The target was a DUF4325 domain-containing protein from Eubacteriales.

Target sequence: MVKENNMIIRFCELGISLGTRDLGNKLREKIEESIENNDKVIFDLDNIEILSNSFADECFAKLLLKFDFDTIKKNTSFINGNNSNNTIILKAFKDRMKKINKES

Starting nanobody, numbered sequentially along the chain: ELQLVESGGGLVQAGGSLTVSCAASGFTFSTYTMGWSRQAPGKERELVAAILSNGYTSYADTVKGRFTISRDNAKNTLYLQMNSLKPEDTAMYYCAAKRGDSIWLILEDYEYWGQGTQVTVSG

The predicted pose of the binder on its target:
Amino acid sequence: MVKENNMIIRFCELGISLGTRDLGNKLREKIEESIENNDKVIFDLDNIEILSNSFADECFAKLLLKFDFDTIKKNTSFINGNNSNNTIILKAFKDRMKKINKES
Amino acid sequence: ELQLVESGGGLVQAGGSLTVSCAASGFTFSTYTMGWSRQAPGKERELVAAILSNGYTSYADTVKGRFTISRDNAKNTLYLQMNSLKPEDTAMYYCAAKRGDSIWLILEDYEYWGQGTQVTVSG
Repeated sequence: MVKENNMIIRFCELGISLGTRDLGNKLREKIEESIENNDKVIFDLDNIEILSNSFADECFAKLLLKFDFDTIKKNTSFINGNNSNNTIILKAFKDRMKKINKES
Repeated sequence: ELQLVESGGGLVQAGGSLTVSCAASGFTFSTYTMGWSRQAPGKERELVAAILSNGYTSYADTVKGRFTISRDNAKNTLYLQMNSLKPEDTAMYYCAAKRGDSIWLILEDYEYWGQGTQVTVSG
């Protein structure tokens, strides 16, 4: 029997300042450790009204700096997000992929 | 208990349009993520579109801009409007359902499947 260690991040419980790049970067470091261990990270976006573009890039899209997109999709899940926040997250990944492809 | 029944498939000429439907019963339709997959002869099944319980839609790159997924929660019905059809779109199209919303299109997450409806694009 295979044991899976899922990490659940409930953003509404983090409170205060989801808009800061510092918080996004620190969370991403923990997310990266979980993905390296083949653990699943579940992002619970319930009761989050506004997710900034900069936070979405810093916390989520910058995972592309370490992992290919297929690995990220296999090891992450975004649940309970509103339409606007889901669009912001997907756009952040798309924009980061374009940026990585343009940089030499 | 849970049933997904597709309909609306048929033969259509390249460049044409077709809408397929999926009638759902035996569960609270409005709380499920719904999706359309397809399987062409000799190919693996692939998800082409999903619509979350809150109405958010996602598409595979191969169909983006040409296909539109929608749902009518009052009628427990899922739709896929297919425009600008190509012979490569020829496939058996399957309705699928899963609990929980996720922005990723992952075939293995879908728990329930219909029997499929055939779409054949000639020319």

All structures were predicted, and every binding outcome was inferred from them rather than measured.

Round 1 tested K98->T + D101->E in the nanobody's CDR3. K98 had no persistent target contact, and D101 only grazed target F78 and I79. The variant ranked worse than the starting design, which remained the reference. It could not be placed reliably on the target, and the effects of the two replacements could not be separated.

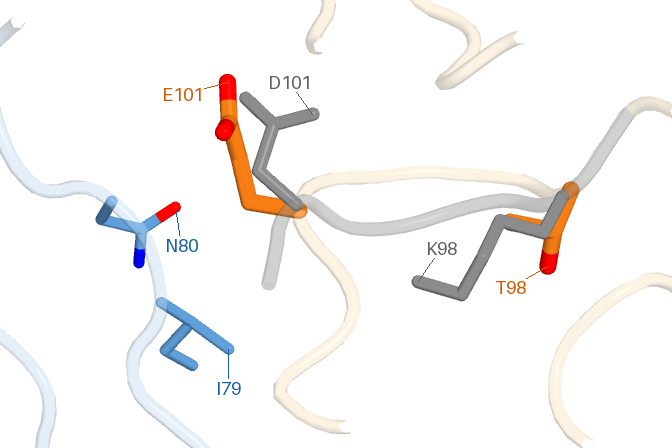
K98->T + D101->E overlaid on the reference pose near target I79 and N80, with old side chains gray, new ones orange and target residues blue. Dashes in these pictures mark polar contacts in a single prediction; a bond that most other predictions lack is treated as absent in the text.

In round 2, S102->V replaced a CDR3 serine in marginal contact with target S77 and F78. Predicted binding was essentially unchanged, and the reference was kept. The valine lay against target T76, but in a different binding pose that brought no net advantage.

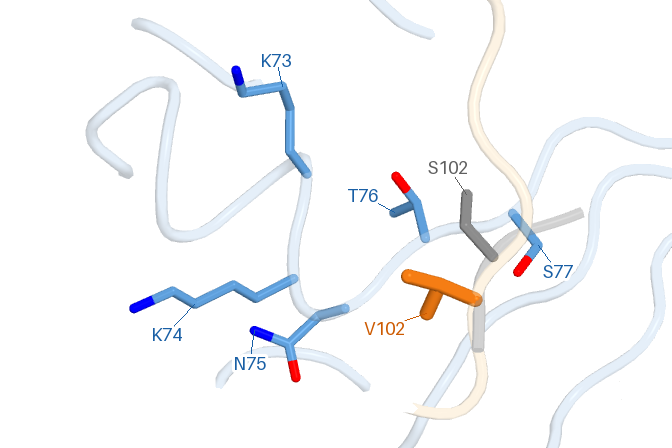
S102->V near target K73 to S77, with the old binder overlaid on the new pose.

Round 3 introduced D101->I, removing the aspartate that skimmed target F78 and I79. Predicted binding was reduced, and no dependable pose emerged. The loop may prefer a short polar residue here, although such faint contacts did not explain the loss.

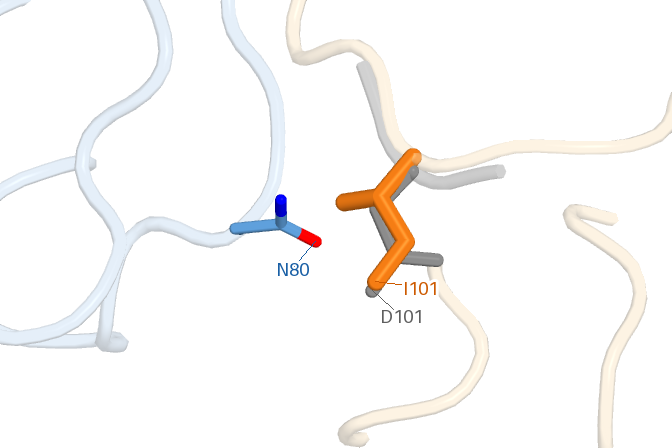
D101->I beside target N80.

Round 4 made N54->Y in CDR2, where the asparagine hydrogen-bonded to target N83 and the backbone of target G81. The replacement was computed to be unfavorable, with an uncertain pose. A bulky tyrosine probably could not reproduce the bonding geometry of the small amide.

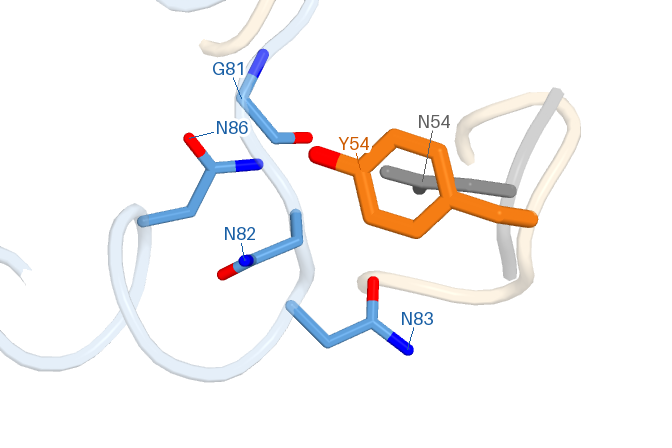
N54->Y overlaid on the reference pose, with target G81, N82, N83 and N86.

Round 5 tested W104->S in CDR3. The tryptophan nestled against target F69, K73, F78, L90 and F93 and formed hydrogen bonds with target T76, including its backbone. The variant ranked far worse and had no reliable placement. Serine presumably left this largely hydrophobic patch uncovered.

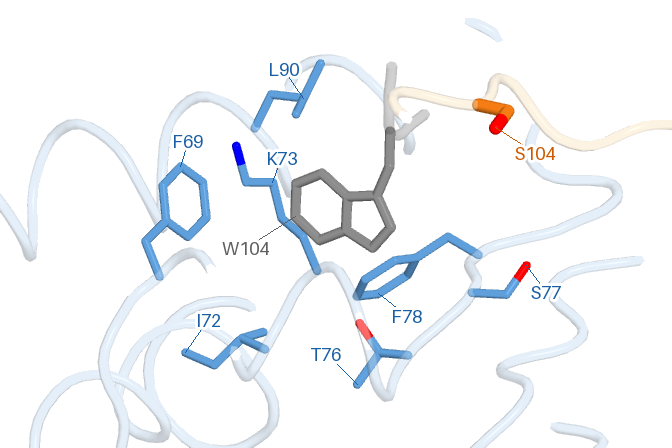
W104->S overlaid on the reference pose, with target F69, K73, T76, F78 and L90.

In round 6, Y56->F removed the hydroxyl from a CDR2 ring resting against target helix residues N83, N86, T87 and L90. Predicted binding was improved, and the variant became the reference. Phenylalanine kept the contacts with N83, N86 and L90. The hydroxyl had formed no hydrogen bond to the target, so its removal may have lowered the cost of shielding the ring from water.

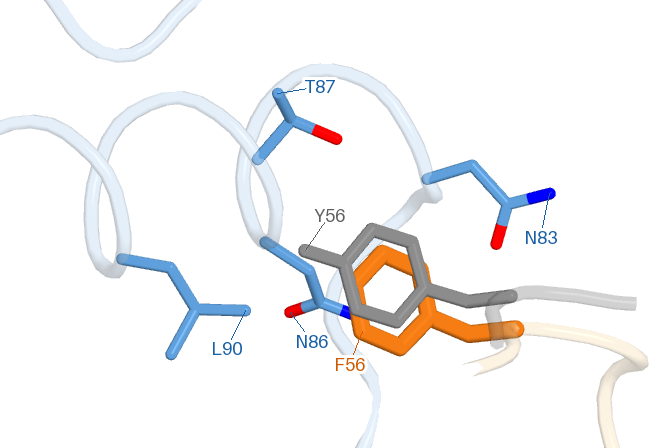
Y56->F with target N83, N86, T87 and L90.

Round 7 combined N54->L + I103->W. In the reference, N54 hydrogen-bonded to the target G81 backbone, while I103 in CDR3 sat against target F78, N86, I89 and L90. Predicted binding was greatly reduced, and the pose was unresolved. The leucine side chain cannot hydrogen-bond and tryptophan may have been too large, but neither effect was isolated.

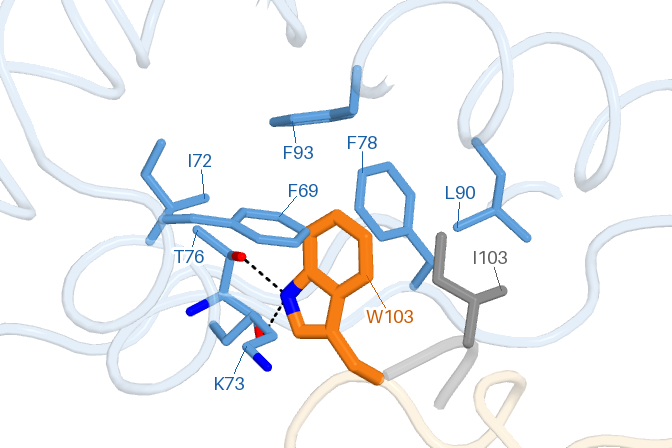
I103->W with target F69, K73, F78, L90 and F93.

Round 8 applied F56->L to the ring contacting target N83, N86 and L90. This was computed to be strongly unfavorable and gave no trustworthy pose. Hydrophobicity alone was apparently insufficient, perhaps because leucine lacks a broad, flat face.

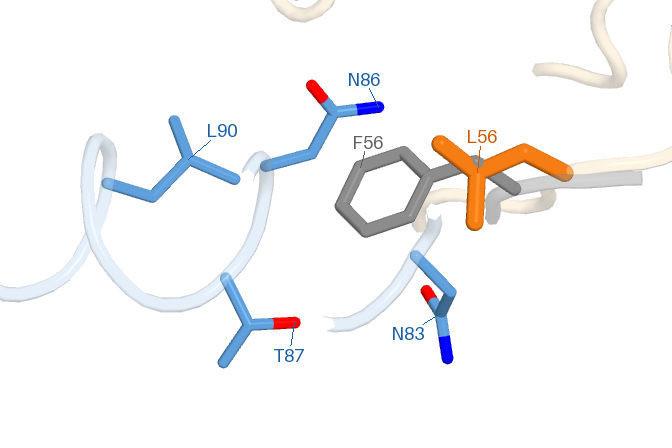
F56->L with target N83, N86, T87 and L90.

Round 9 paired W104->T + I106->Q. W104 covered the target's hydrophobic patch and bonded to its T76, while I106 in CDR3 leaned on target K73. The pair ranked far worse and could not be positioned with confidence. Both replacements removed nonpolar surface, a plausible cause, though their shares were unknown.

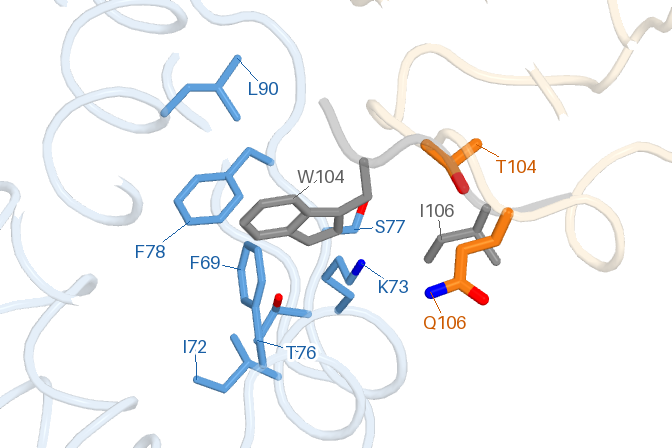
W104->T + I106->Q overlaid on the reference pose, with target F69, K73, T76, F78 and L90.

In round 10, W104->F put a smaller aromatic ring in place of the indole that spanned the patch and bonded to target T76. Predicted binding was reduced. Phenylalanine still contacted target F69, K73, F78, L90 and F93, but the T76 hydrogen bonds disappeared, as did the bond from binder N54 to target G81. An aromatic ring thus seemed to preserve the packing without supplying the indole's polar anchoring.

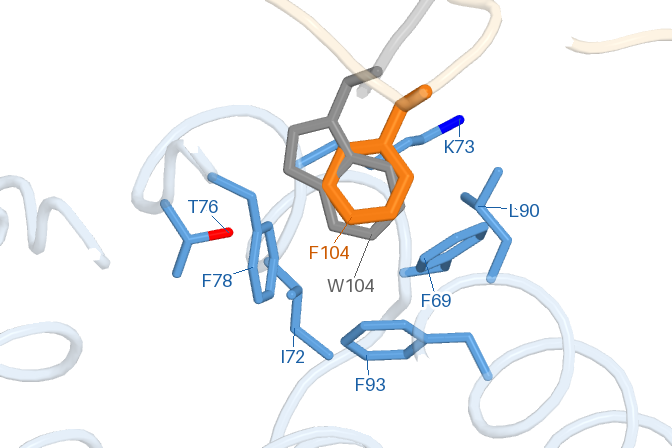
W104->F with target F69, K73, T76, F78, L90 and F93.

Round 11 tested W104->Q at the same site, between target T76 and the hydrophobic patch. The replacement was computed to be highly unfavorable, and the binder's position became uncertain. Glutamine can donate a hydrogen bond, but that probably counted for little without a large ring.

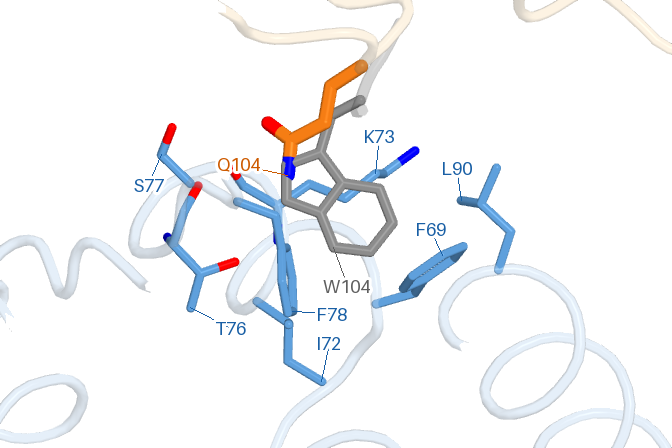
W104->Q overlaid on the reference pose, with target F69, K73, T76, F78 and L90.

Round 12 repeated W104->S, now alongside binder F56, with the tryptophan making the same target contacts as before. The variant ranked far worse and lacked a credible pose. F56 evidently could not compensate for the missing indole.

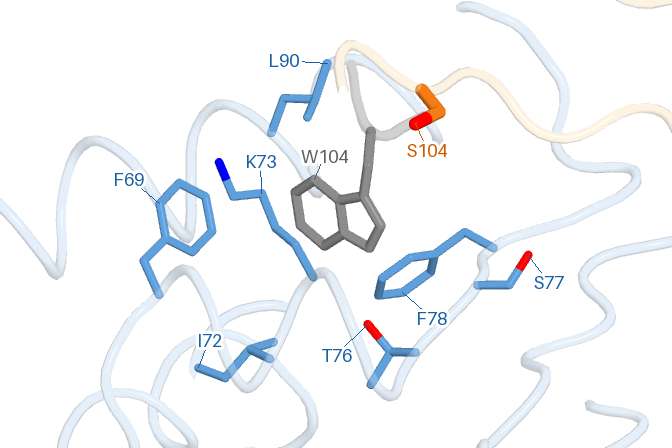
W104->S overlaid on the reference pose, with target F69, K73, T76, F78 and L90.

Round 13 introduced S58->N at a CDR2 position that only brushed target L90. The variant ranked better and became the reference, now carrying F56 and N58. The asparagine touched L90 just as lightly, so the contacts did not explain the gain.

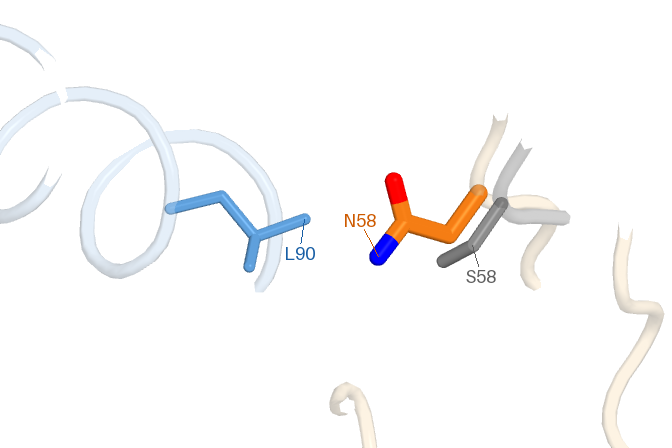
S58->N beside target L90.

Round 14 combined W104->I + E111->D. W104 engaged target T76 and the hydrophobic patch, whereas E111 in CDR3 had no lasting target contact. Predicted binding was sharply reduced, with no well-defined pose. Loss of the indole was the likelier cause given the earlier rounds, although a contribution from D111 could not be excluded.

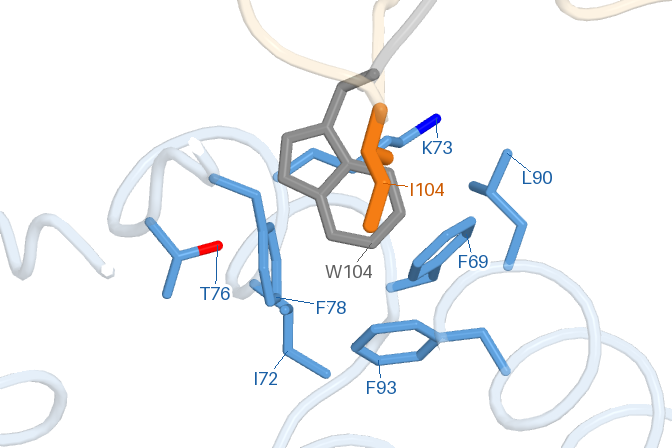
W104->I with target F69, K73, T76, F78, L90 and F93.

In round 15, F56->H changed the ring lying against target N83, N86 and L90. The variant ranked far worse. Histidine contacted and hydrogen-bonded to both target asparagines but lost L90. The new bonds apparently did not make up for the packing of a larger, less polar ring.

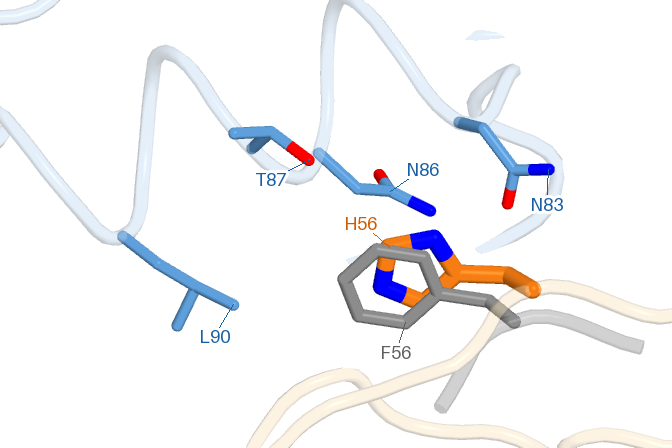
F56->H with target N83, N86, T87 and L90.

Round 16 made I106->A, shortening the side chain that rested on target K73. The replacement was computed to be unfavorable. Alanine kept no stable target contact, suggesting that it was too short to reach the hydrocarbon portion of the lysine.

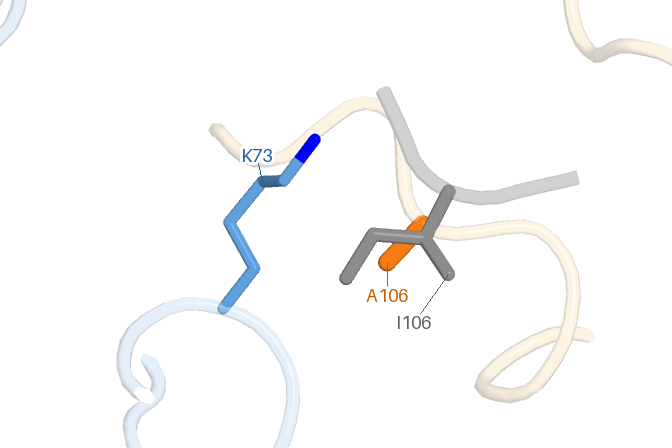
I106->A beside target K73.

Round 17 tested S102->N + D109->E in CDR3. S102 lightly touched target S77 and F78, and D109 had no consistent target partner. Predicted binding was improved, and both replacements entered the reference. N102 settled against target S77 and hydrogen-bonded to the target F78 backbone, while E109 formed a salt bridge with target K40. Binder I103 also gained a backbone-to-backbone hydrogen bond with target F78, and binder N54 regained its bond to target N83. The longer side chains may have secured CDR3 along the target's strands, but neither could be credited alone.

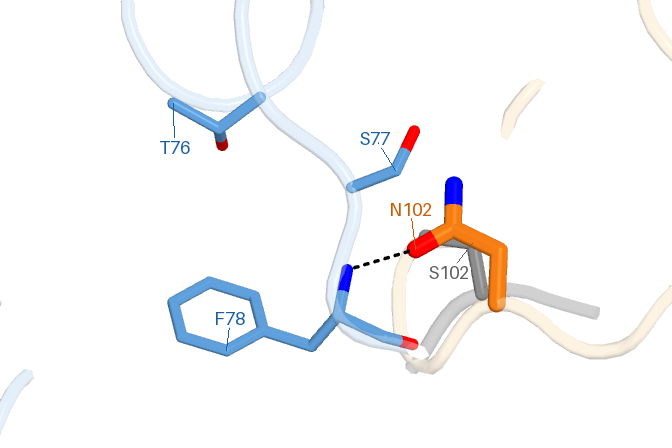
S102->N with target T76, S77 and F78.

The best design overall carried Y56->F + S58->N + S102->N + D109->E. It ranked far better than the start, and its interface was predicted with moderate confidence.

Final sequence: ELQLVESGGGLVQAGGSLTVSCAASGFTFSTYTMGWSRQAPGKERELVAAILSNGFTNYADTVKGRFTISRDNAKNTLYLQMNSLKPEDTAMYYCAAKRGDNIWLILEEYEYWGQGTQVTVSG

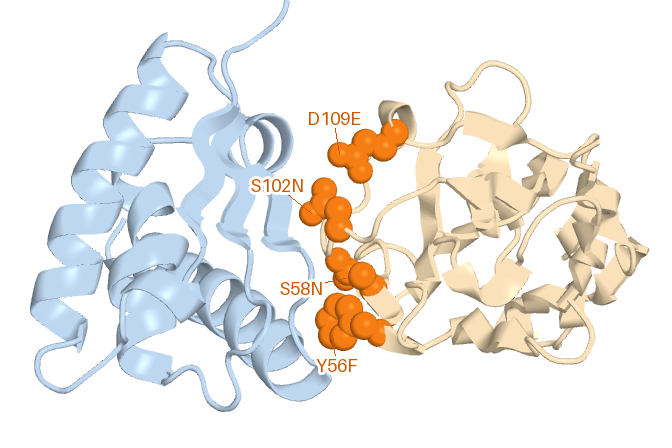
The final complex, with the target pale blue, the binder pale orange and side chains that differ from the start as orange spheres.

Taken together, the predictions favored a binder built around two aromatic residues: tryptophan at 104, covering target F69, F78, L90 and F93 while bonding to target T76, and phenylalanine at 56, against target N83, N86 and L90. Binder isoleucines at 103 and 106 extended this packing, though only 106 was tested alone. Around that core, the favored binder had a small amide at 54 for target G81 and N83, and asparagine at 58 for reasons that remained unclear. Asparagine at 102 and glutamate at 109 were favored as a pair, reaching the target's F78 backbone and K40, respectively. The predictions argued most strongly against non-aromatic residues at binder position 104, leucine or histidine at 56, and leucine at 54 combined with tryptophan at 103. They also disfavored phenylalanine at 104, tyrosine at 54, isoleucine at 101 and alanine at 106.